The target is orotate phosphoribosyltransferase from unclassified Bacteroidota, possibly a single domain of it.

Target sequence: MKIIKSNKQTICTPNNVIFNFLNDFNNFKLLLPDKVINWNCSTNNCSFKIQGLADIALSIDENIEYENITYKSEKPSPFAFKLKTNIVQIDINNSEVQIVIEADLNIMMEAIITTPLTNFVNILVDKLKNYSENNLNT

Starting binder sequence: GYTIEIEKYKNDDGTVTIEIEVYNENGKELLELKAVYPEGEEIEYDDVLLQLGPYITDEELEKEVDPEDVKEAIKEFLEENQ

Folding the sequences together gives this model.
């Protein structure tokens, strides 16, 4: 099991607001690269394709209210992974957030994709920060 | 050694395929990947690596092939062909 972590980001948005945003798969789309196609979402499942990447399917795995949201990969996704967002309350208006991928990678796969996955989660946490601060503060 | 072959070709529907093949010294194919992209868009190095990685499950490939050689071949191909 390989663990790939984004930078920690301070987001000027309450933890409950960030959690509730991420607990809706339609909102997750807003964090993805602009080249997402074939979106299909239901209450508990989502599928899409990022151009240049394989087809991805996700479901809600588990969460801890206001502290963690975990998505898990589903078939036909190319490998088994979980995408976790960890949320720590700093104060009533501020949260610290880190996005983590847990992936089942062999040694060669790890050597090839660790850097691009690290780049991906850093982009993702930056988009979450920017979207939250511009759109979710009330 | 092993041989890494990369080619790019246009499909009938206008999309573009990048095909990556790895052969051992006996000519056995260790890997064949076809990645499909929209026409006219620059193909990013990270995206090719992310698409390739899931197919690297063969133990012989892990033992015989240096991942740095694969990454460098892809990088050089993209620099020369885009």
């Amino acid at each position: 099991m390989k663990i790939i972590k984004s930078n920690k980001q301070t987001i000027c948005t309450p933890n409950n607001v960030i959690f509730n945003f991420l607990n809706d798969f339609n909102n997750f789309k807003l964090l993805l690269p602009d080249k997402v196609i074939n979106w299909n979402c239901s209450t508990n499942n989502c599928s899409f394709k990022i151009q240049g990447l394989a087809d991805i399917a996700l479901s809600i795995d588990e969460n801890i209210e206001y502290e963690n949201i975990t998505y898990k990969s589903e078939k036909p996704s190319p490998f088994a992974f979980k995408l976790k967002t960890n949320i720590v309350q700093i104060d009533i208006n501020n949260s610290e957030v880190q996005i983590v991928i847990e992936a089942d990678l062999n040694i060669m796969m790890e050597a090839i994709i660790t850097t691009p996955l690290t780049n991906f989660v850093n982009i993702l946490v930056d988009k979450l920060k920017n979207y939250s601060e511009n759109n979710l503060n009330t | 050694g092993y041989t890494i072959e990369i080619e790019k070709y246009k499909n009938d529907d206008g999309t573009v395929t990048i095909e990556i093949e790895v052969y051992n010294e006996n000519g056995k194919e260790l890997l064949e990947l076809k990645a499909v992209y929209p026409e006219g868009e620059e193909i990013e190095y990270d995206d090719v690596l992310l698409q390739l990685g899931p197919y690297i499950t063969d133990e012989e490939l892990e033992k015989e092939v240096d991942p740095e050689d694969v990454k460098e071949a892809i990088k050089e191909f993209l620099e020369e062909n885009q």

All structures and binding outcomes here are predictions from computed models, not measurements.

## Variant 1

Binder Leu50, in helix 1, rests against target Ile113, Pro116 and Leu117. Binder Lys71, in helix 2, touches target Ile112 and hydrogen-bonds to the Ala111 backbone. How would you describe the impact of Leu50Glu + Lys71Tyr on binding?

Strongly negative, the prediction says, with no reliable pose. Burying a charge among nonpolar residues is probably costly, though either substitution could be responsible. The starting design remains the reference, the best so far.

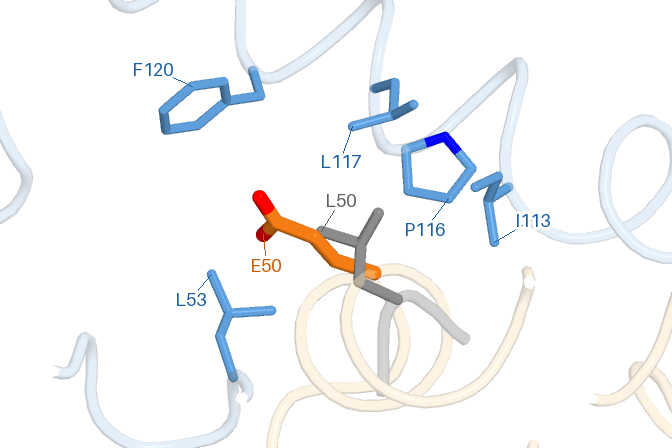
Leu50Glu, overlaid on the earlier pose near target Ile113, Pro116 and Leu117, with the old side chain gray, the new orange and target residues blue. In every panel, a dashed line is a polar contact in that particular model; the description keeps to bonds found in a majority of the models.

## Variant 2

Binder Gln51, in helix 1, grazes target Gly52 and Leu53. In a binder loop, Leu61 contacts target Met108 and Val65 just reaches it. How does Gln51Leu + Leu61Arg + Val65Ser rate for affinity?

Strongly negative, as modelled, and the binder cannot be placed confidently. Losing nonpolar cover for target Met108 may contribute.

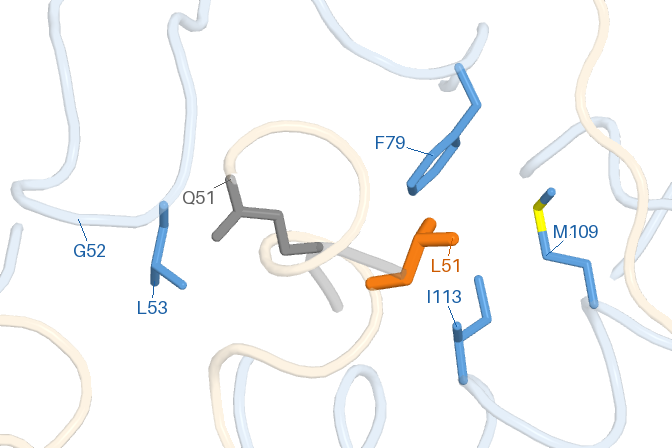
Gln51Leu near target Gly52 and Leu53.

## Variant 3

Binder Gly53, in helix 1, lightly brushes target Met109 and Ile113. Does Gly53His show enhanced affinity over the reference?

No, predicted affinity is diminished. The histidine meets target Pro78, but binder Pro54 loses that contact. Added bulk may displace the neighboring residue.

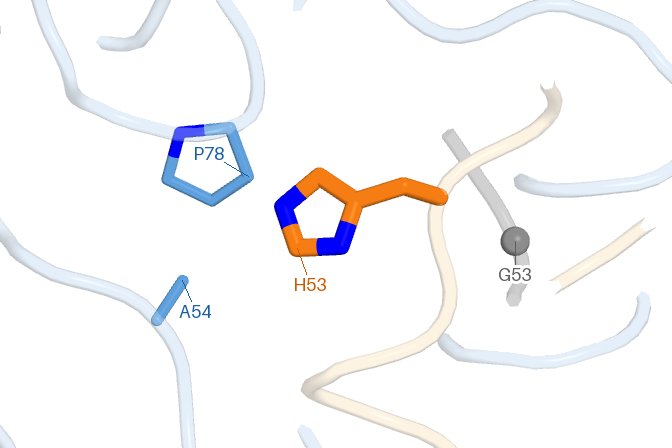
Gly53His near target Ala54 and Pro78, with the old binder overlaid on the new pose.

## Variant 4

Binder Leu49, in helix 1, lies against target Ile112 and Pro116. What impact does Leu49Gln have on binding?

A large negative one is predicted, with no dependable pose. A polar amide probably replaces leucine poorly on this hydrophobic surface.

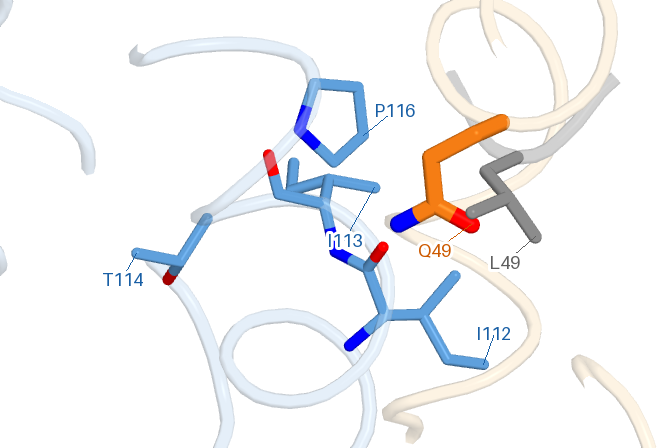
Leu49Gln, overlaid on the earlier pose near target Ile112 and Pro116.

## Variant 5

Binder loop residue Pro38 touches target Gln51. Binder Leu49 covers target Ile112 and Pro116, and binder Gly53 skims target Met109 and Ile113. Is Pro38Lys + Leu49Arg + Gly53Pro positive, negative or null for affinity?

Strongly negative in the model, which finds no convincing placement. Arginine brings charge to a nonpolar patch and proline can distort a helix, but their effects cannot be separated.

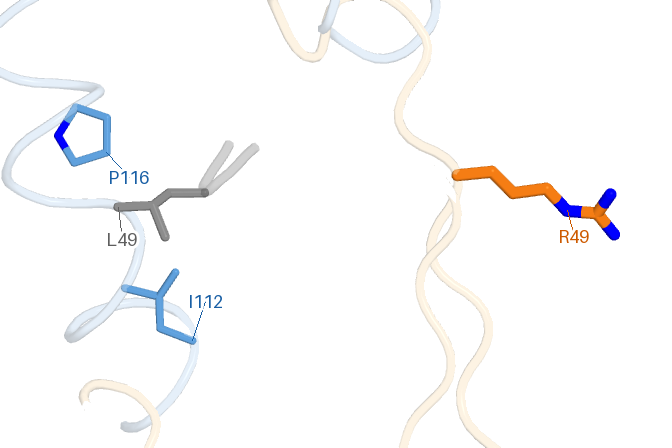
Leu49Arg, overlaid on the earlier pose near target Ile112 and Pro116.

## Variant 6

Binder Lys71 reaches the target's Ala111 backbone and Ile112. Does Lys71His bind more tightly than the reference?

No, predicted binding is far weaker and the pose is uncertain. A ring, whether histidine or the earlier tyrosine, probably cannot reproduce lysine's flexible reach to that backbone.

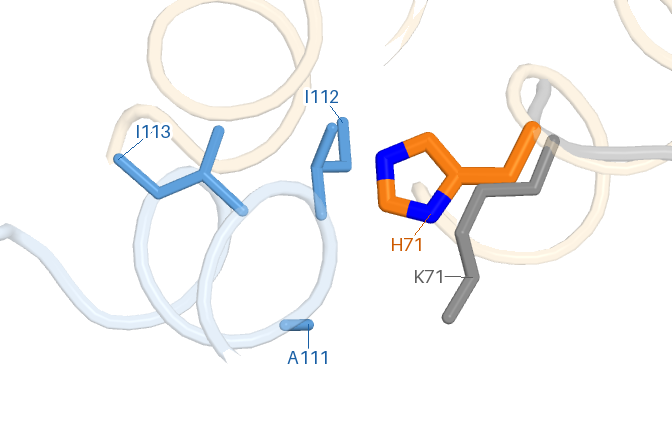
Lys71His, overlaid on the earlier pose near target Ala111 and Ile112.

## Variant 7

Binder Gly53 makes only glancing contact with target Met109 and Ile113. How would you describe the impact of Gly53Gln?

Negative for predicted binding. Glutamine only grazes target Pro78. Together with the histidine result, this suggests that a larger side chain fits poorly here.

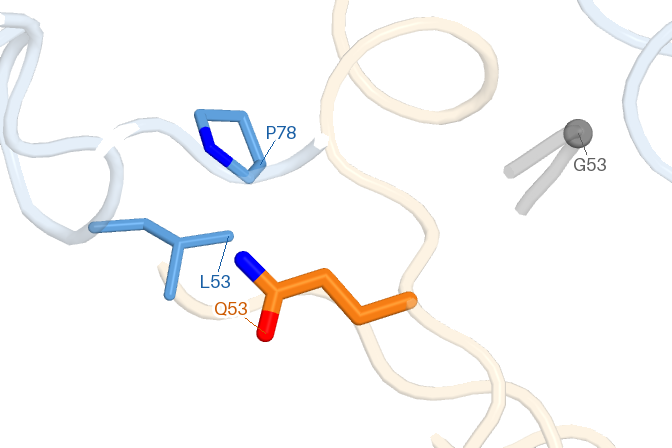
Gly53Gln near target Leu53 and Pro78, with the old binder overlaid on the new pose.

## Variant 8

Binder Ile20, in strand 2, has no lasting contact with the target. How does Ile20Leu rate for affinity?

Positive, as computed, so this becomes the reference. Leucine also stays clear of the target. Binder Tyr37 replaces Pro38 against target Gln51, and binder Tyr55 gains target Pro78. A shift in the binder's internal packing is possible, but the contacts do not establish a cause.

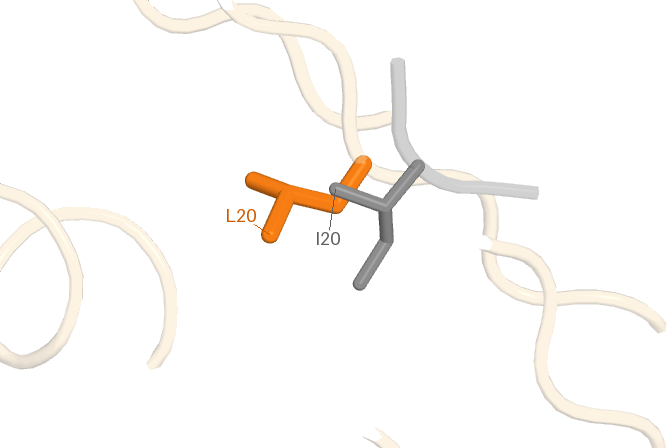
Ile20Leu, with no target residue close enough to draw.

## Variant 9

In helix 1, binder Leu50 now touches target Pro116 and Leu117, and binder Pro54 touches target Pro78 and Phe79. Does Leu50Phe + Pro54Met show enhanced affinity over the reference?

No, predicted affinity is comparable, and the reference stays. Phenylalanine adds target Leu53 and Ile113, while methionine adds target Leu53 and Ala54. Other contacts form, and binder Tyr37 leaves target Gln51. Larger nonpolar residues seem tolerated, but extra contact does not guarantee a gain.

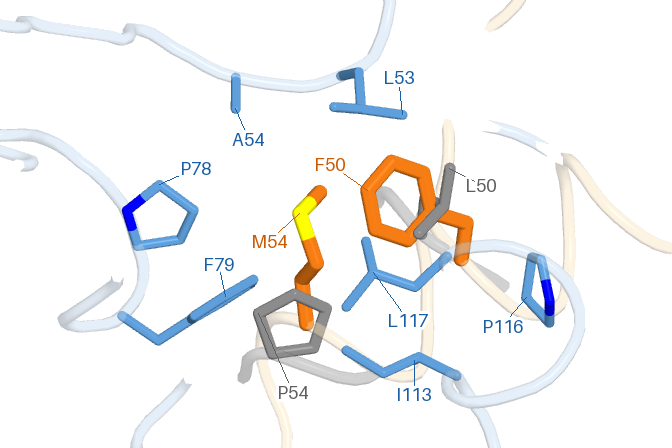
Pro54Met and Leu50Phe near target Leu53, Pro78, Phe79, Pro116 and Leu117.

## Variant 10

Binder Gln51 hydrogen-bonds to target Gln51 and touches target Leu53. In the binder's loops, Glu41 has no stable target partner and Glu62 contacts target Met108. What impact does Glu41Arg + Gln51His + Glu62Lys have?

Predicted binding falls sharply, leaving no trustworthy pose. The two charge reversals or an altered hydrogen bond could be responsible.

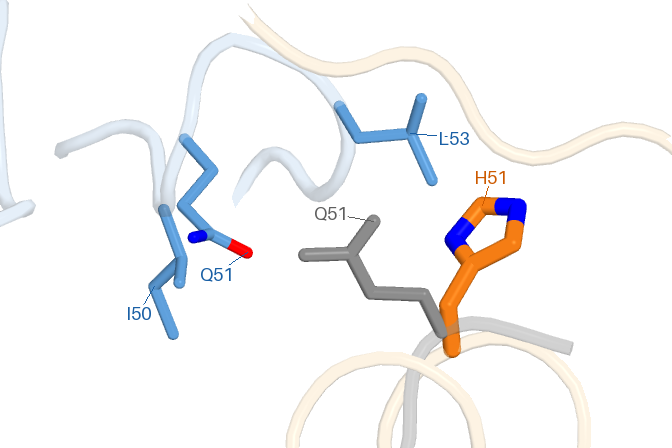
Gln51His, overlaid on the earlier pose near target Gln51 and Leu53.

## Variant 11

In helix 1, binder Asp47 forms a salt bridge with target Lys35 and touches target Gln51, while binder Tyr55 meets target Pro78. Is Asp47Gln + Tyr55Phe positive, negative or null?

Strongly negative for predicted affinity, with the placement unresolved. Neutral glutamine cannot keep the salt bridge, a plausible cost, though tyrosine's lost hydroxyl may matter too.

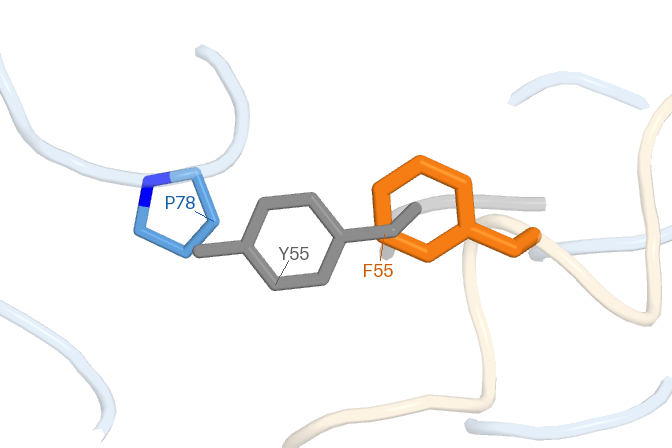
Tyr55Phe, overlaid on the earlier pose near target Pro78.

## Variant 12

Binder Leu49 sits against target Ile112 and Pro116, and binder Tyr55 against target Pro78. Does Leu49Val + Tyr55Ile improve on the reference?

No, computed affinity is greatly diminished, and no clear pose emerges. Both replacements are smaller and branch near the backbone, which may cost reach and helix stability.

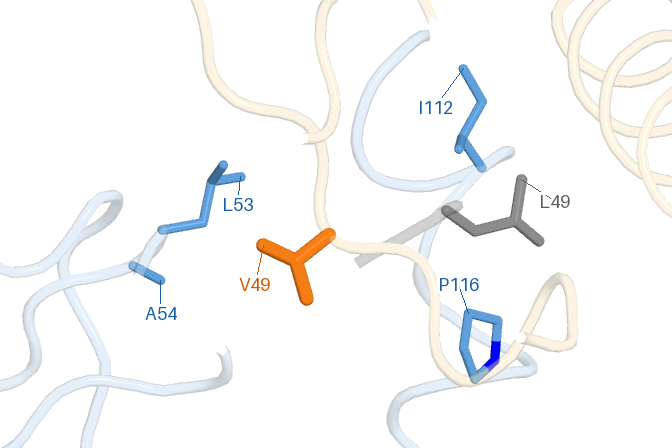
Leu49Val, overlaid on the earlier pose near target Ile112 and Pro116.

## Variant 13

Binder Val36, in strand 3, brushes target Gln51. Binder Gln51 hydrogen-bonds to that residue and contacts target Leu53. How would you describe the impact of Val36Ala + Gln51Tyr?

Negative, by prediction. Alanine grazes target Gly52, and the new tyrosine keeps target Leu53 but loses the hydrogen bond. Binder Tyr37 also leaves target Gln51. The missing polar contact may explain part of the decline.

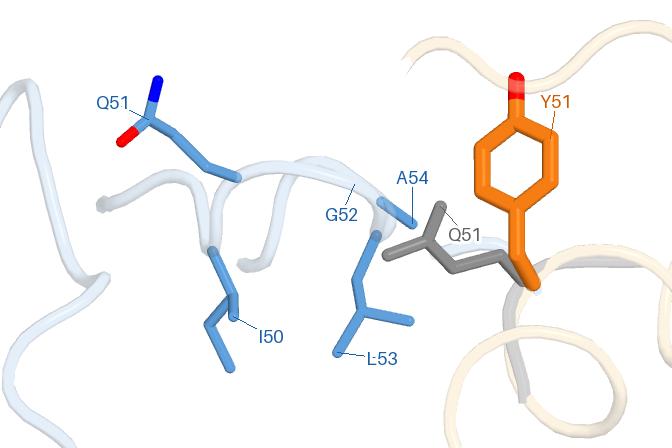
Gln51Tyr near target Gln51, Gly52 and Leu53.

## Variant 14

In helix 1, binder Asp46 touches target Pro116 and hydrogen-bonds to target Asn119. Binder Ile56 contacts target Met108 and makes a backbone hydrogen bond to target Asn106. How does Asp46Glu + Ile56Thr rate?

Strongly negative for modelled affinity, without a credible pose. Glutamate may be too long for the hydrogen bond, or threonine too polar beside target Met108.

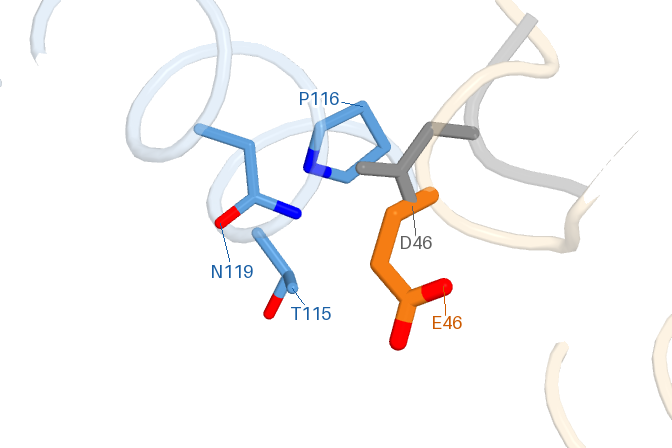
Asp46Glu near target Pro116 and Asn119.

## Variant 15

Binder Gln51 engages target Gln51 and Leu53, binder Pro54 meets target Pro78 and Phe79, and binder Ile56 meets target Asn106 and Met108. Does Gln51Asp + Pro54Phe + Ile56Leu show enhanced affinity?

Yes, predicted affinity is enhanced, making this the reference. Aspartate touches target Gly52 and hydrogen-bonds to the target's Leu53 backbone. Phenylalanine adds target Leu53 and Ile113, and leucine keeps isoleucine's partners while adding target Ile112. Fuller nonpolar packing with a polar anchor may help, though no substitution can be credited alone.

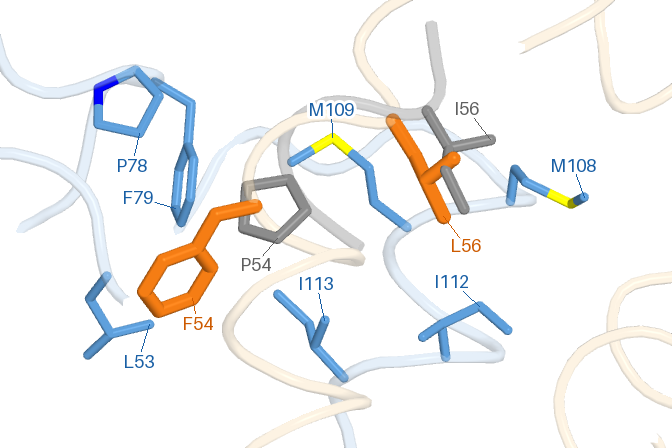
Pro54Phe and Ile56Leu near target Leu53, Pro78, Phe79, Met108 and Ile112.

## Variant 16

Binder Pro38 touches target Gln51, binder Glu41 now forms a salt bridge with target Lys35, and binder Leu49 covers target Ile112 and Pro116. What impact does Pro38Ala + Glu41Gln + Leu49Ile have?

A strongly negative one on predicted binding, and the model cannot settle on a pose. Losing the salt bridge may contribute. Isoleucine, like valine, may also lack the shape that position 49 needs.

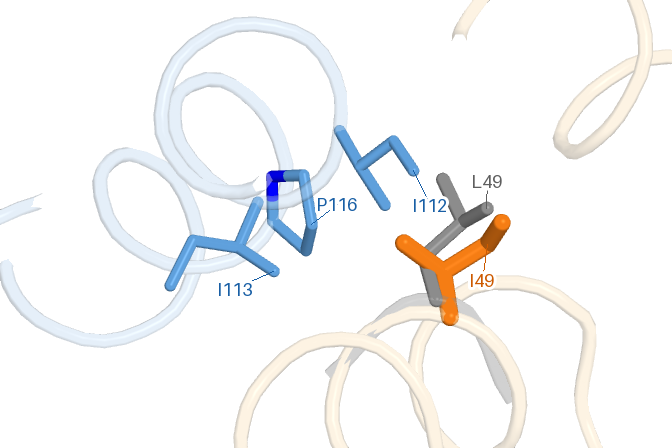
Leu49Ile near target Ile112 and Pro116.

## Variant 17

Binder Asp51 contacts target Gly52 and Leu53, hydrogen-bonding to the latter's backbone. Binder Thr57, in helix 1, skims target Pro78, Asn106 and Met109. Is Asp51Gln + Thr57Ala positive, negative or null?

Positive for predicted affinity, and both are carried forward. Glutamine hydrogen-bonds to the backbones of target Gly52 and Leu53, and alanine nestles against target Met109. Binder Leu50 gains target Leu53 and binder Leu52 gains target Ile112, while binder Phe54 and Tyr55 shed some contacts. The amide's hydrogen bonding or alanine's compact fit could explain the gain.

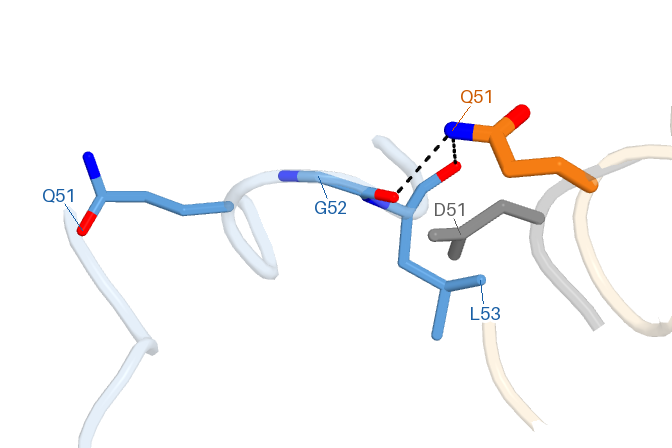
Asp51Gln near target Gln51, Gly52 and Leu53.

## What the target wants

Variant 17 is the best design, with a confidently modelled interface and far better predicted binding than the start. It carries Ile20Leu + Pro54Phe + Ile56Leu + Thr57Ala, with Gln51 restored.

Final binder sequence: GYTIEIEKYKNDDGTVTIELEVYNENGKELLELKAVYPEGEEIEYDDVLLQLGFYLADEELEKEVDPEDVKEAIKEFLEENQ

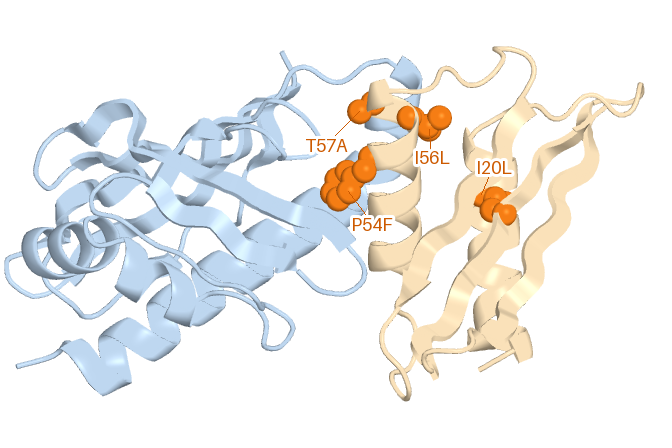
The final complex, with the target pale blue, the binder pale orange and side chains that differ from the start as orange spheres.

The predictions favor nonpolar side chains along binder helix 1. Leu49 and Leu50 cover target Ile112, Ile113, Pro116 and Leu117, while binder Phe54 spans target Leu53, Ala54, Pro78 and Phe79. Binder Leu56, Leu61 and Pro67 gather around target Met108, and a small Ala57 meets target Met109.

Polar groups are favored where they have partners: binder Asp46 with target Asn119, binder Asp47 with target Lys35, binder Gln51 with the target's Gly52 and Leu53 backbone, and binder Lys71 with the target's Ala111 backbone. Many of these preferences rest on combined substitutions and remain tentative.

The clearest predicted penalties come from single substitutions, which argue against a polar residue at binder position 49, bulk at 53 and histidine at 71. Every variant replacing binder Leu49 fares far worse in the models, even with valine or isoleucine, so the predictions favor keeping leucine there.